The binder covers a surface made mostly of β-strands, where leucine, valine and aromatic side chains lie among charged ones. This surface belongs to a histidine kinase/HSP90-like ATPase domain-containing protein from Anaerococcus, and the binder is a nanobody. Nothing here is measured in a laboratory: all structures and outcomes are computed predictions.

Target sequence: MDIISCEINTDINSIKKFNNEALEVIKRRFDDKDFVFKLRLILDELIINSYKHGNKKVFDRKINCLVLVDDDYCLVKVKDEGAGINIKNSDDPLAENGRGIMLVSAISDELVVEENVIAALVFYK

Starting nanobody: QLQLVESGGGLVQAGGSMRLSCAASRNLNYYMPGWHRQAPGKQRELVAKIFSGRTAYADSVKGRFTISRDNTKNTVYLQMNSLKVEDTAVYYCAALDILKVDQYWGQGTQVTVSS

Numbering runs sequentially along each chain and follows no antibody scheme. Each trial makes substitutions in the template, the best nanobody so far, and is judged against it.

## Trial 1: Arg54Met+Ile98Leu

Arg54 in CDR2 forms a salt bridge with target Asp109, while Ile98 in CDR3 grazes target Leu75, Val112, Ala119 and Leu121. Does Arg54Met+Ile98Leu improve predicted binding?

No, it is a regression, and the starting design remains the template. The variant has no reliable placement on the target. Losing the positive charge may contribute, but so may the changed branching at position 98.

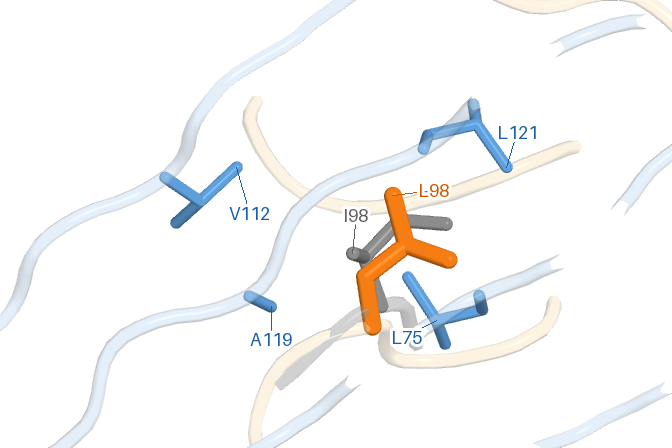
Ile98Leu, with the old side chain in gray, the new one in orange, and target Leu75, Val112, Ala119 and Leu121 in blue. In every panel, a dashed line is a polar contact in that particular model; the text follows the consensus of the predictions, so the two can differ.

## Trial 2: Ser52Met+Leu99Tyr

Ser52 in CDR2 hydrogen-bonds to the target's Glu110 and Asp109 backbone. Leu99 in CDR3 rests on target Val112 and Glu114 and makes a backbone hydrogen bond to Lys77. Is Ser52Met+Leu99Tyr enhancing, neutral or detrimental for computed affinity?

Strongly detrimental. The complex is too uncertain to show new contacts, though methionine lacks serine's hydroxyl and tyrosine may be too bulky.

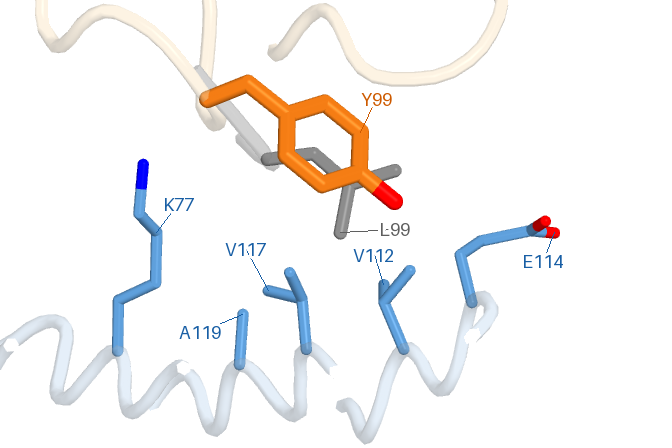
Leu99Tyr beside target Lys77, Val112, Glu114 and Val117.

## Trial 3: Ile98Thr+Val101Ile

In CDR3, Ile98 skims the nonpolar patch around target Val112, and Val101 sits against target Leu66 and Leu75. Does Ile98Thr+Val101Ile improve modelled recognition?

No, it worsens greatly, and no dependable binding arrangement emerges. Threonine's hydroxyl may suit the greasy patch poorly, or the larger residue at 101 may crowd it.

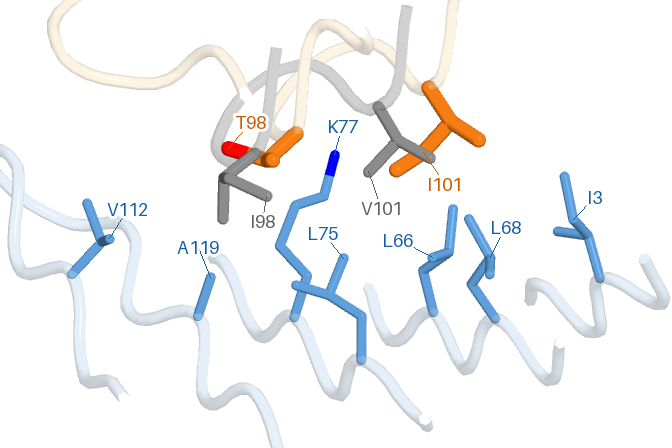
Ile98Thr+Val101Ile with target Leu66, Leu68, Leu75 and Val112.

## Trial 4: Ser52Asp+Lys100Tyr

Ser52 hydrogen-bonds at the target's acidic pair, Asp109 and Glu110, while Lys100 in CDR3 only brushes target Lys77. Could Ser52Asp+Lys100Tyr cost the binder some grip?

Yes, the predicted grip loosens sharply. The binder cannot be placed with confidence. Repulsion between the new aspartate and the acidic pair is plausible, although the tyrosine's effect cannot be separated from it.

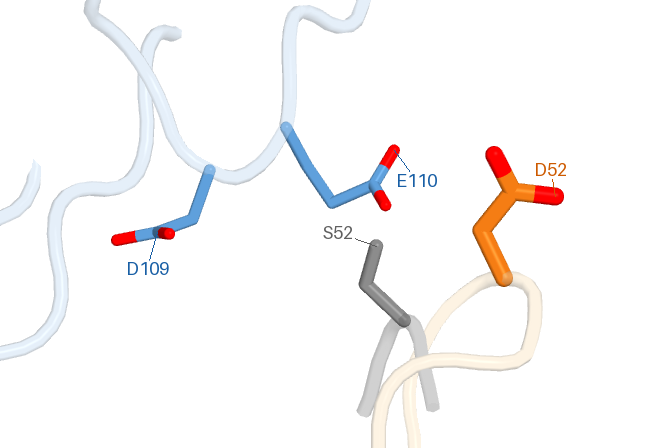
Ser52Asp next to target Asp109 and Glu110.

## Trial 5: Tyr30Asn+Met32Leu

In CDR1, Tyr30 leans on target Val112, and Met32 lies against target Tyr73, Leu121 and Phe123. Does Tyr30Asn+Met32Leu represent an improvement in binding?

Yes, a predicted improvement, and the variant becomes the template. Asn30 still meets Val112, and Leu32 keeps Tyr73. Elsewhere, binder Ile98 settles onto target Leu121 and binder Leu99 onto target Val117. The more compact CDR1 residues may let CDR3 sit closer, though neither substitution can take the credit alone.

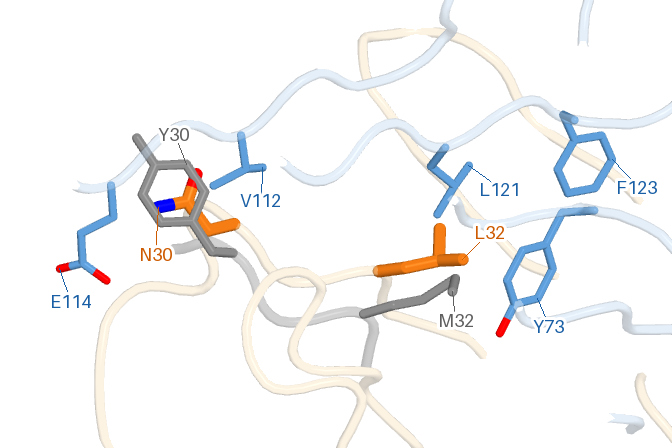
Tyr30Asn+Met32Leu with target Tyr73, Val112, Leu121 and Phe123.

## Trial 6: Ala56Ile

Ala56 in CDR2 makes no lasting contact with the target. Is the effect of Ala56Ile on predicted affinity enhancing, neutral or detrimental?

About neutral, so the template keeps alanine. The longer isoleucine reaches target Phe123, but this added nonpolar contact apparently offers too little in the present setting.

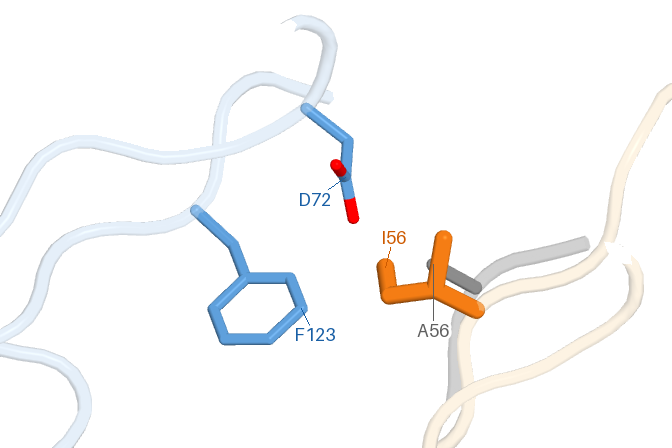
Ala56Ile near target Asp72 and Phe123.

## Trial 7: Phe51Leu

In the template, Phe51 of CDR2 lies against target Asp109, Glu110 and Phe123. Does Phe51Leu confer better recognition?

Yes, computed recognition improves, and Leu51 is carried forward. It touches the same residues, so the contacts do not explain the gain. Perhaps a smaller nonpolar side chain fits this spot more easily than a rigid ring.

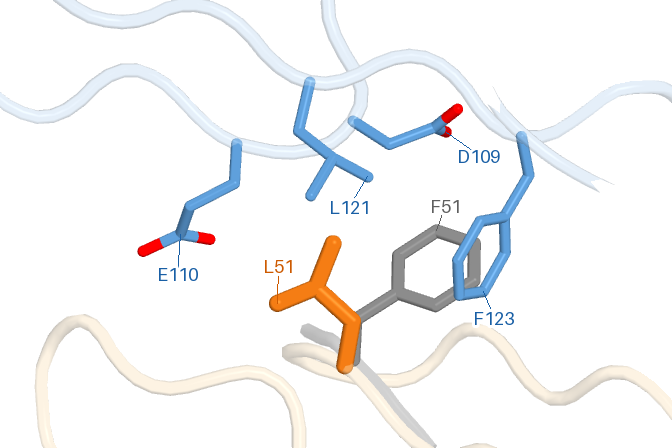
Phe51Leu among target Asp109, Glu110, Leu121 and Phe123.

## Trial 8: Arg54Ser+Ile98Val

Besides its salt bridge, Arg54 now touches target Phe123 and hydrogen-bonds to the target's Lys125 backbone. Ile98 nestles against target Leu75, Glu110, Val112 and Leu121. Could Arg54Ser+Ile98Val weaken the binder's hold?

Yes, the modelled hold is far weaker. Ser54 retains only Phe123, and Val98 no longer reaches Glu110. Binder Lys49 loses its salt bridges to target Asp70 and Asp72, though it gains contact with target Tyr73. Lost charge pairing and thinner packing at position 98 may both contribute.

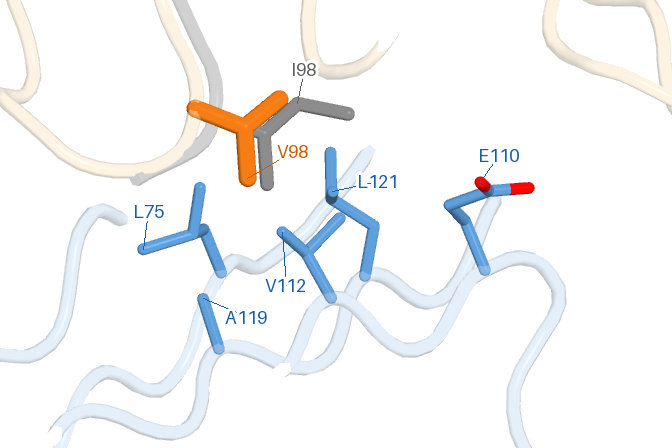
Ile98Val with target Leu75, Glu110, Val112 and Leu121.

## Trial 9: Arg54Ile

Arg54 offers both packing and polar bonds around target Asp109, Phe123 and Lys125. Is Arg54Ile an improvement in predicted binding?

No, it is a step back. Ile54 still rests on Asp109 and Phe123, but the salt bridge and the bond to Lys125 disappear, as does binder Ser52's hydrogen bond to target Glu110. A purely nonpolar side chain seems a poor match for this acidic spot.

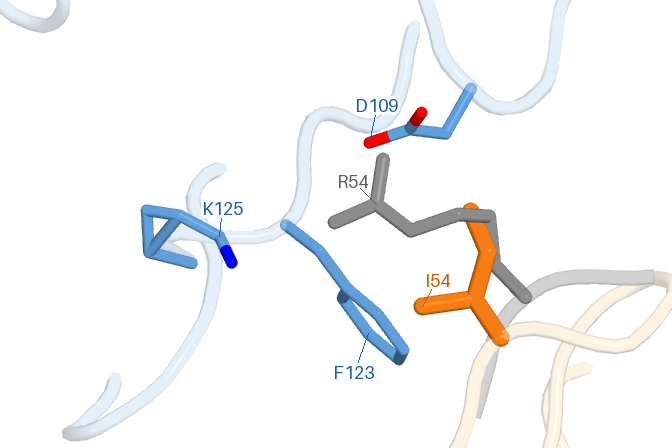
Arg54Ile beside target Asp109, Phe123 and Lys125.

## Trial 10: Asn30Val

Asn30 in CDR1 touches target Val112. Does Asn30Val enhance computed affinity, leave it alone or reduce it?

It reduces it. Val30 meets the same target valine, so the contacts offer no explanation. A nonpolar neighbour does not always call for a more nonpolar partner.

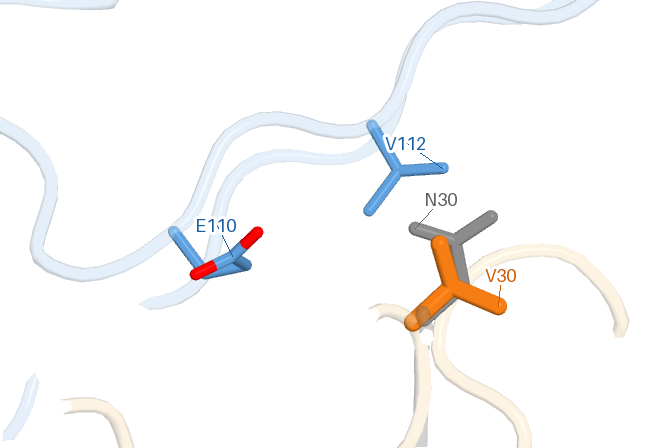
Asn30Val near target Glu110 and Val112.

## Trial 11: Leu96Phe+Ile98Val

In CDR3, Leu96 rests on target Tyr73, and Ile98 covers the patch around target Val112 and Leu121. Does Leu96Phe+Ile98Val improve recognition?

No, predicted recognition is much worse, with no trustworthy bound structure to inspect. The ring may crowd position 96 while valine underfills position 98.

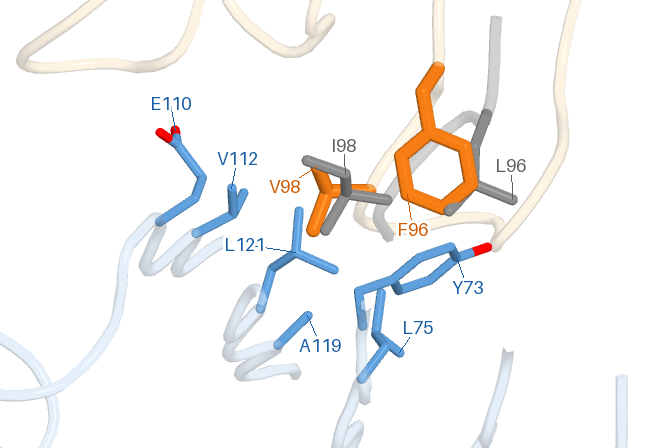
Leu96Phe+Ile98Val with target Tyr73, Leu75, Val112 and Leu121.

## Trial 12: Ile98Val+Val101Ile

Ile98 contacts target Leu75, Glu110, Val112 and Leu121, and Val101 contacts target Leu66. Could Ile98Val+Val101Ile, which shifts one carbon's bulk along CDR3, cost some grip?

Yes, the computed grip slackens greatly. Ile101 adds target Leu75 and Lys77, but Val98 loses Glu110, and binder Leu99 leaves target Val117. Redistributing the bulk may unseat the loop, even as new contacts form.

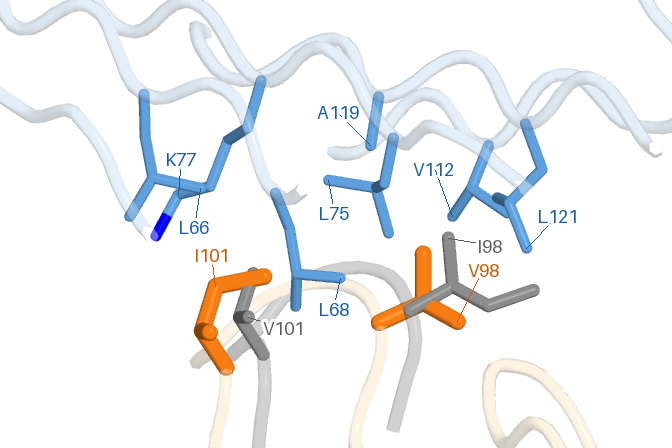
Ile98Val+Val101Ile against target Leu66, Leu75, Lys77, Val112 and Leu121.

## Trial 13: Arg54Ser+Ala56Ile

Arg54 engages target Asp109, Phe123 and Lys125, whereas Ala56 hardly reaches target Asp72 and Phe123. Does Arg54Ser+Ala56Ile improve binding?

Yes, predicted binding improves, and both substitutions enter the template. Ser54 hydrogen-bonds to Asp109 and touches Phe123, while Ile56 spans Asp72, Phe123 and Lys125. Binder Lys49 also gains target Phe123, though it loses its salt bridge to target Asp70.

Serine may preserve a polar link while making room for isoleucine. Such cooperation would fit the neutral result for Ala56Ile alone, but that trial uses an earlier template, and Arg54Ser is not tested by itself.

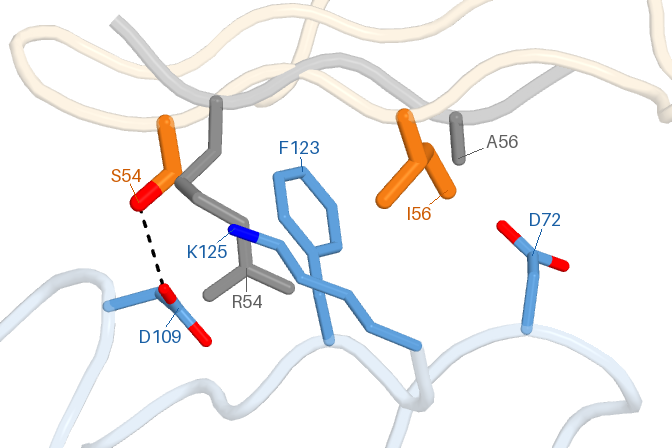
Arg54Ser+Ala56Ile with target Asp72, Asp109, Phe123 and Lys125.

## Trial 14: Asn30Val+Leu99Ile

Asn30 meets target Val112. Leu99 lies across target Val112, Glu114 and Val117, with a backbone hydrogen bond to Lys77. Is Asn30Val+Leu99Ile enhancing, neutral or detrimental for modelled affinity?

Roughly neutral, and the template stands. Both new residues preserve the old contacts. Since Asn30Val alone is unfavorable earlier, either Ile99 compensates or this template tolerates valine better.

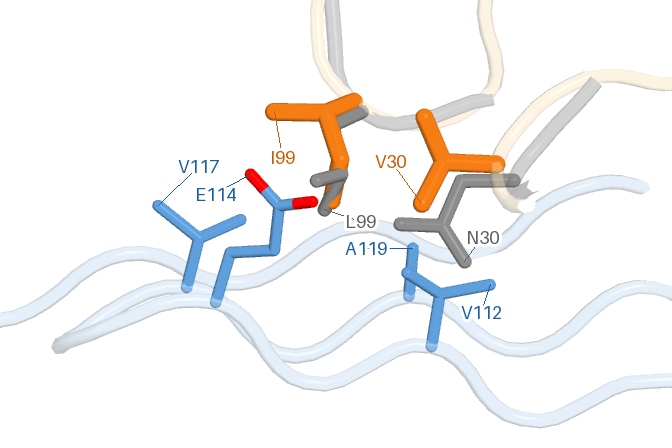
Asn30Val+Leu99Ile beside target Val112, Glu114 and Val117.

## Trial 15: Ser52Gly+Val101Ile

Ser52 hydrogen-bonds to target Glu110, and Val101 sits on target Leu66 and Leu75. Does Ser52Gly+Val101Ile bring better recognition?

No, predicted recognition falls steeply. Gly52 makes no stable contact, while Ile101 keeps valine's partners. Binder Ile56 loses target Lys125, and binder Leu99 loses target Val117. The missing hydroxyl, a more flexible CDR2 and extra bulk at 101 are all possible causes.

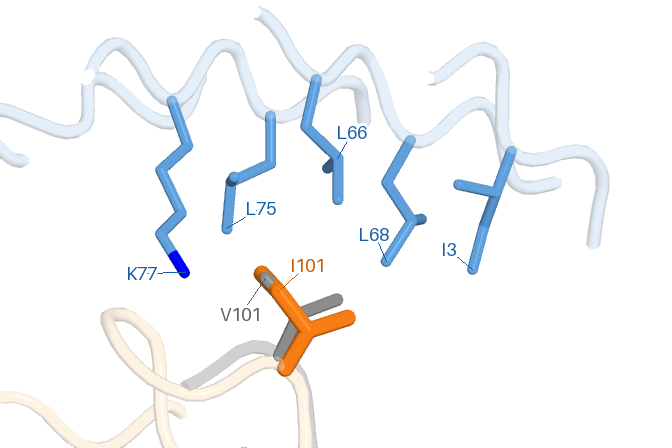
Val101Ile with target Leu66, Leu68, Leu75 and Lys77.

## Trial 16: Leu51Arg

Leu51 fits against target Asp109, Glu110 and Phe123. Could Leu51Arg loosen the binder's grip?

Yes, the expected grip is far looser. Arg51 keeps only Phe123 and forms no salt bridge with either acid, and binder Ser54 loses its hold on target Asp109. Despite the nearby negative charges, this position appears to need compact nonpolar packing.

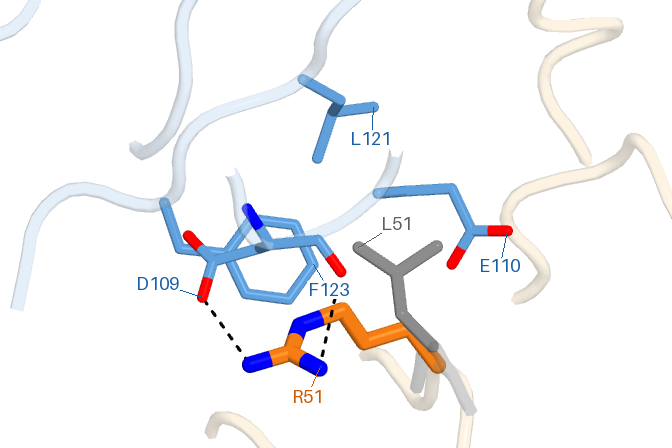
Leu51Arg among target Asp109, Glu110, Leu121 and Phe123.

## Trial 17: Ser52Tyr+Leu99Phe

Ser52 bonds to target Glu110, while Leu99 engages target Lys77, Val112, Glu114 and Val117. Does Ser52Tyr+Leu99Phe represent an advance in computed binding?

No, a large regression. Tyr52 merely brushes Glu110, without the hydrogen bond, whereas Phe99 keeps leucine's contacts and adds target Val113. The lost bond is a likely cause, though the ring at 99 may also fit badly.

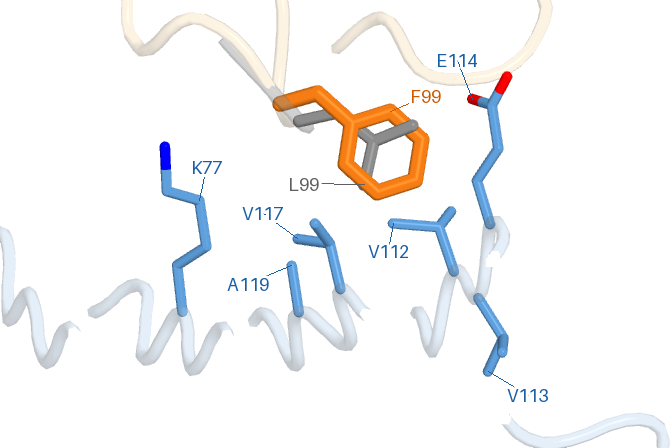
Leu99Phe with target Lys77, Val112, Val113, Glu114 and Val117.

## Trial 18: Leu96Phe+Lys100Trp

Leu96 leans on target Tyr73, and Lys100 grazes target Lys77. Is Leu96Phe+Lys100Trp helpful, neutral or harmful to predicted affinity?

Very harmful. Phe96 trades Tyr73 for target Leu68 and Leu75, binder Val101 loses Leu75, and Trp100 finds no consistent partner. The phenylalanine may intrude on Val101's space, but a cost from tryptophan cannot be excluded.

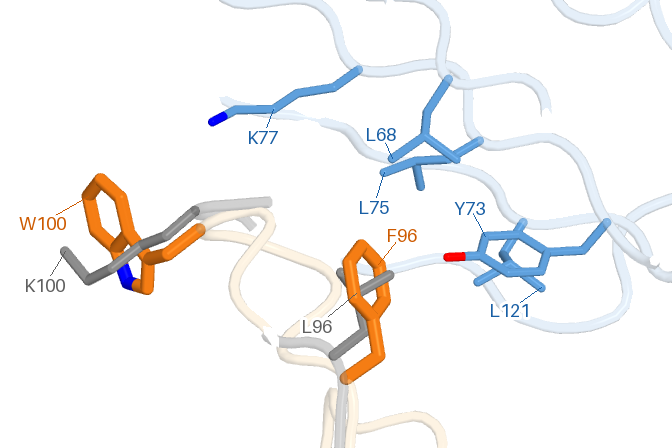
Leu96Phe+Lys100Trp near target Leu68, Tyr73, Leu75 and Lys77.

## What does this target want from a binder?

The best design overall comes from trial 13 and carries Tyr30Asn+Met32Leu+Phe51Leu+Arg54Ser+Ala56Ile. Its interface is modelled with confidence, and its predicted binding is far better than the starting nanobody's.

Final nanobody: QLQLVESGGGLVQAGGSMRLSCAASRNLNNYLPGWHRQAPGKQRELVAKILSGSTIYADSVKGRFTISRDNTKNTVYLQMNSLKVEDTAVYYCAALDILKVDQYWGQGTQVTVSS

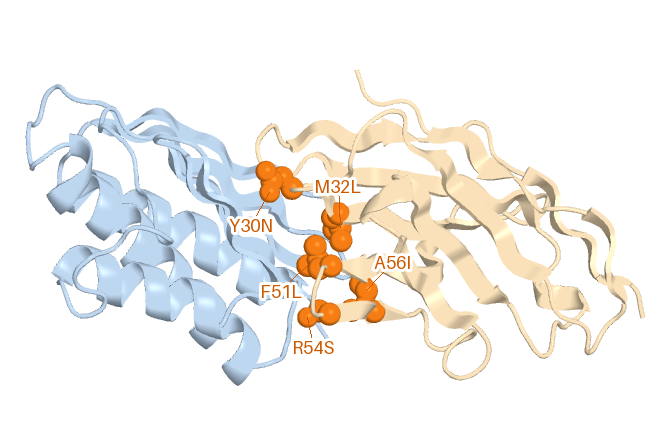
The whole final complex, with the target in pale blue, the binder in pale orange and the side chains that differ from the start as orange spheres.

The predictions favor medium-sized aliphatic side chains across the target's strands. Binder Leu32 and Leu96 cover target Tyr73, binder Ile98 and Leu99 share the patch around target Val112, and binder Val101 meets target Leu66 and Leu75. Position 99 also makes a backbone hydrogen bond to target Lys77 and appears to accept isoleucine. At binder position 30, asparagine does at least as well as valine.

Around target Asp109 and Glu110, the favored arrangement is leucine at binder position 51 with small hydrogen-bonding serines at 52 and 54. Ser54 is favored in company with Ile56, which lies against target Asp72, Phe123 and Lys125, while binder Lys49 supplies a salt bridge to Asp72.

The predictions argue against arginine at 51 and isoleucine at 54. They also disfavor every variant that replaces Ser52 or Ile98, enlarges Val101, or puts an aromatic ring at 96, 99 or 100, although those substitutions are tested only in pairs. On this surface, a close fit with well-placed hydrogen bonds is expected to serve better than added bulk.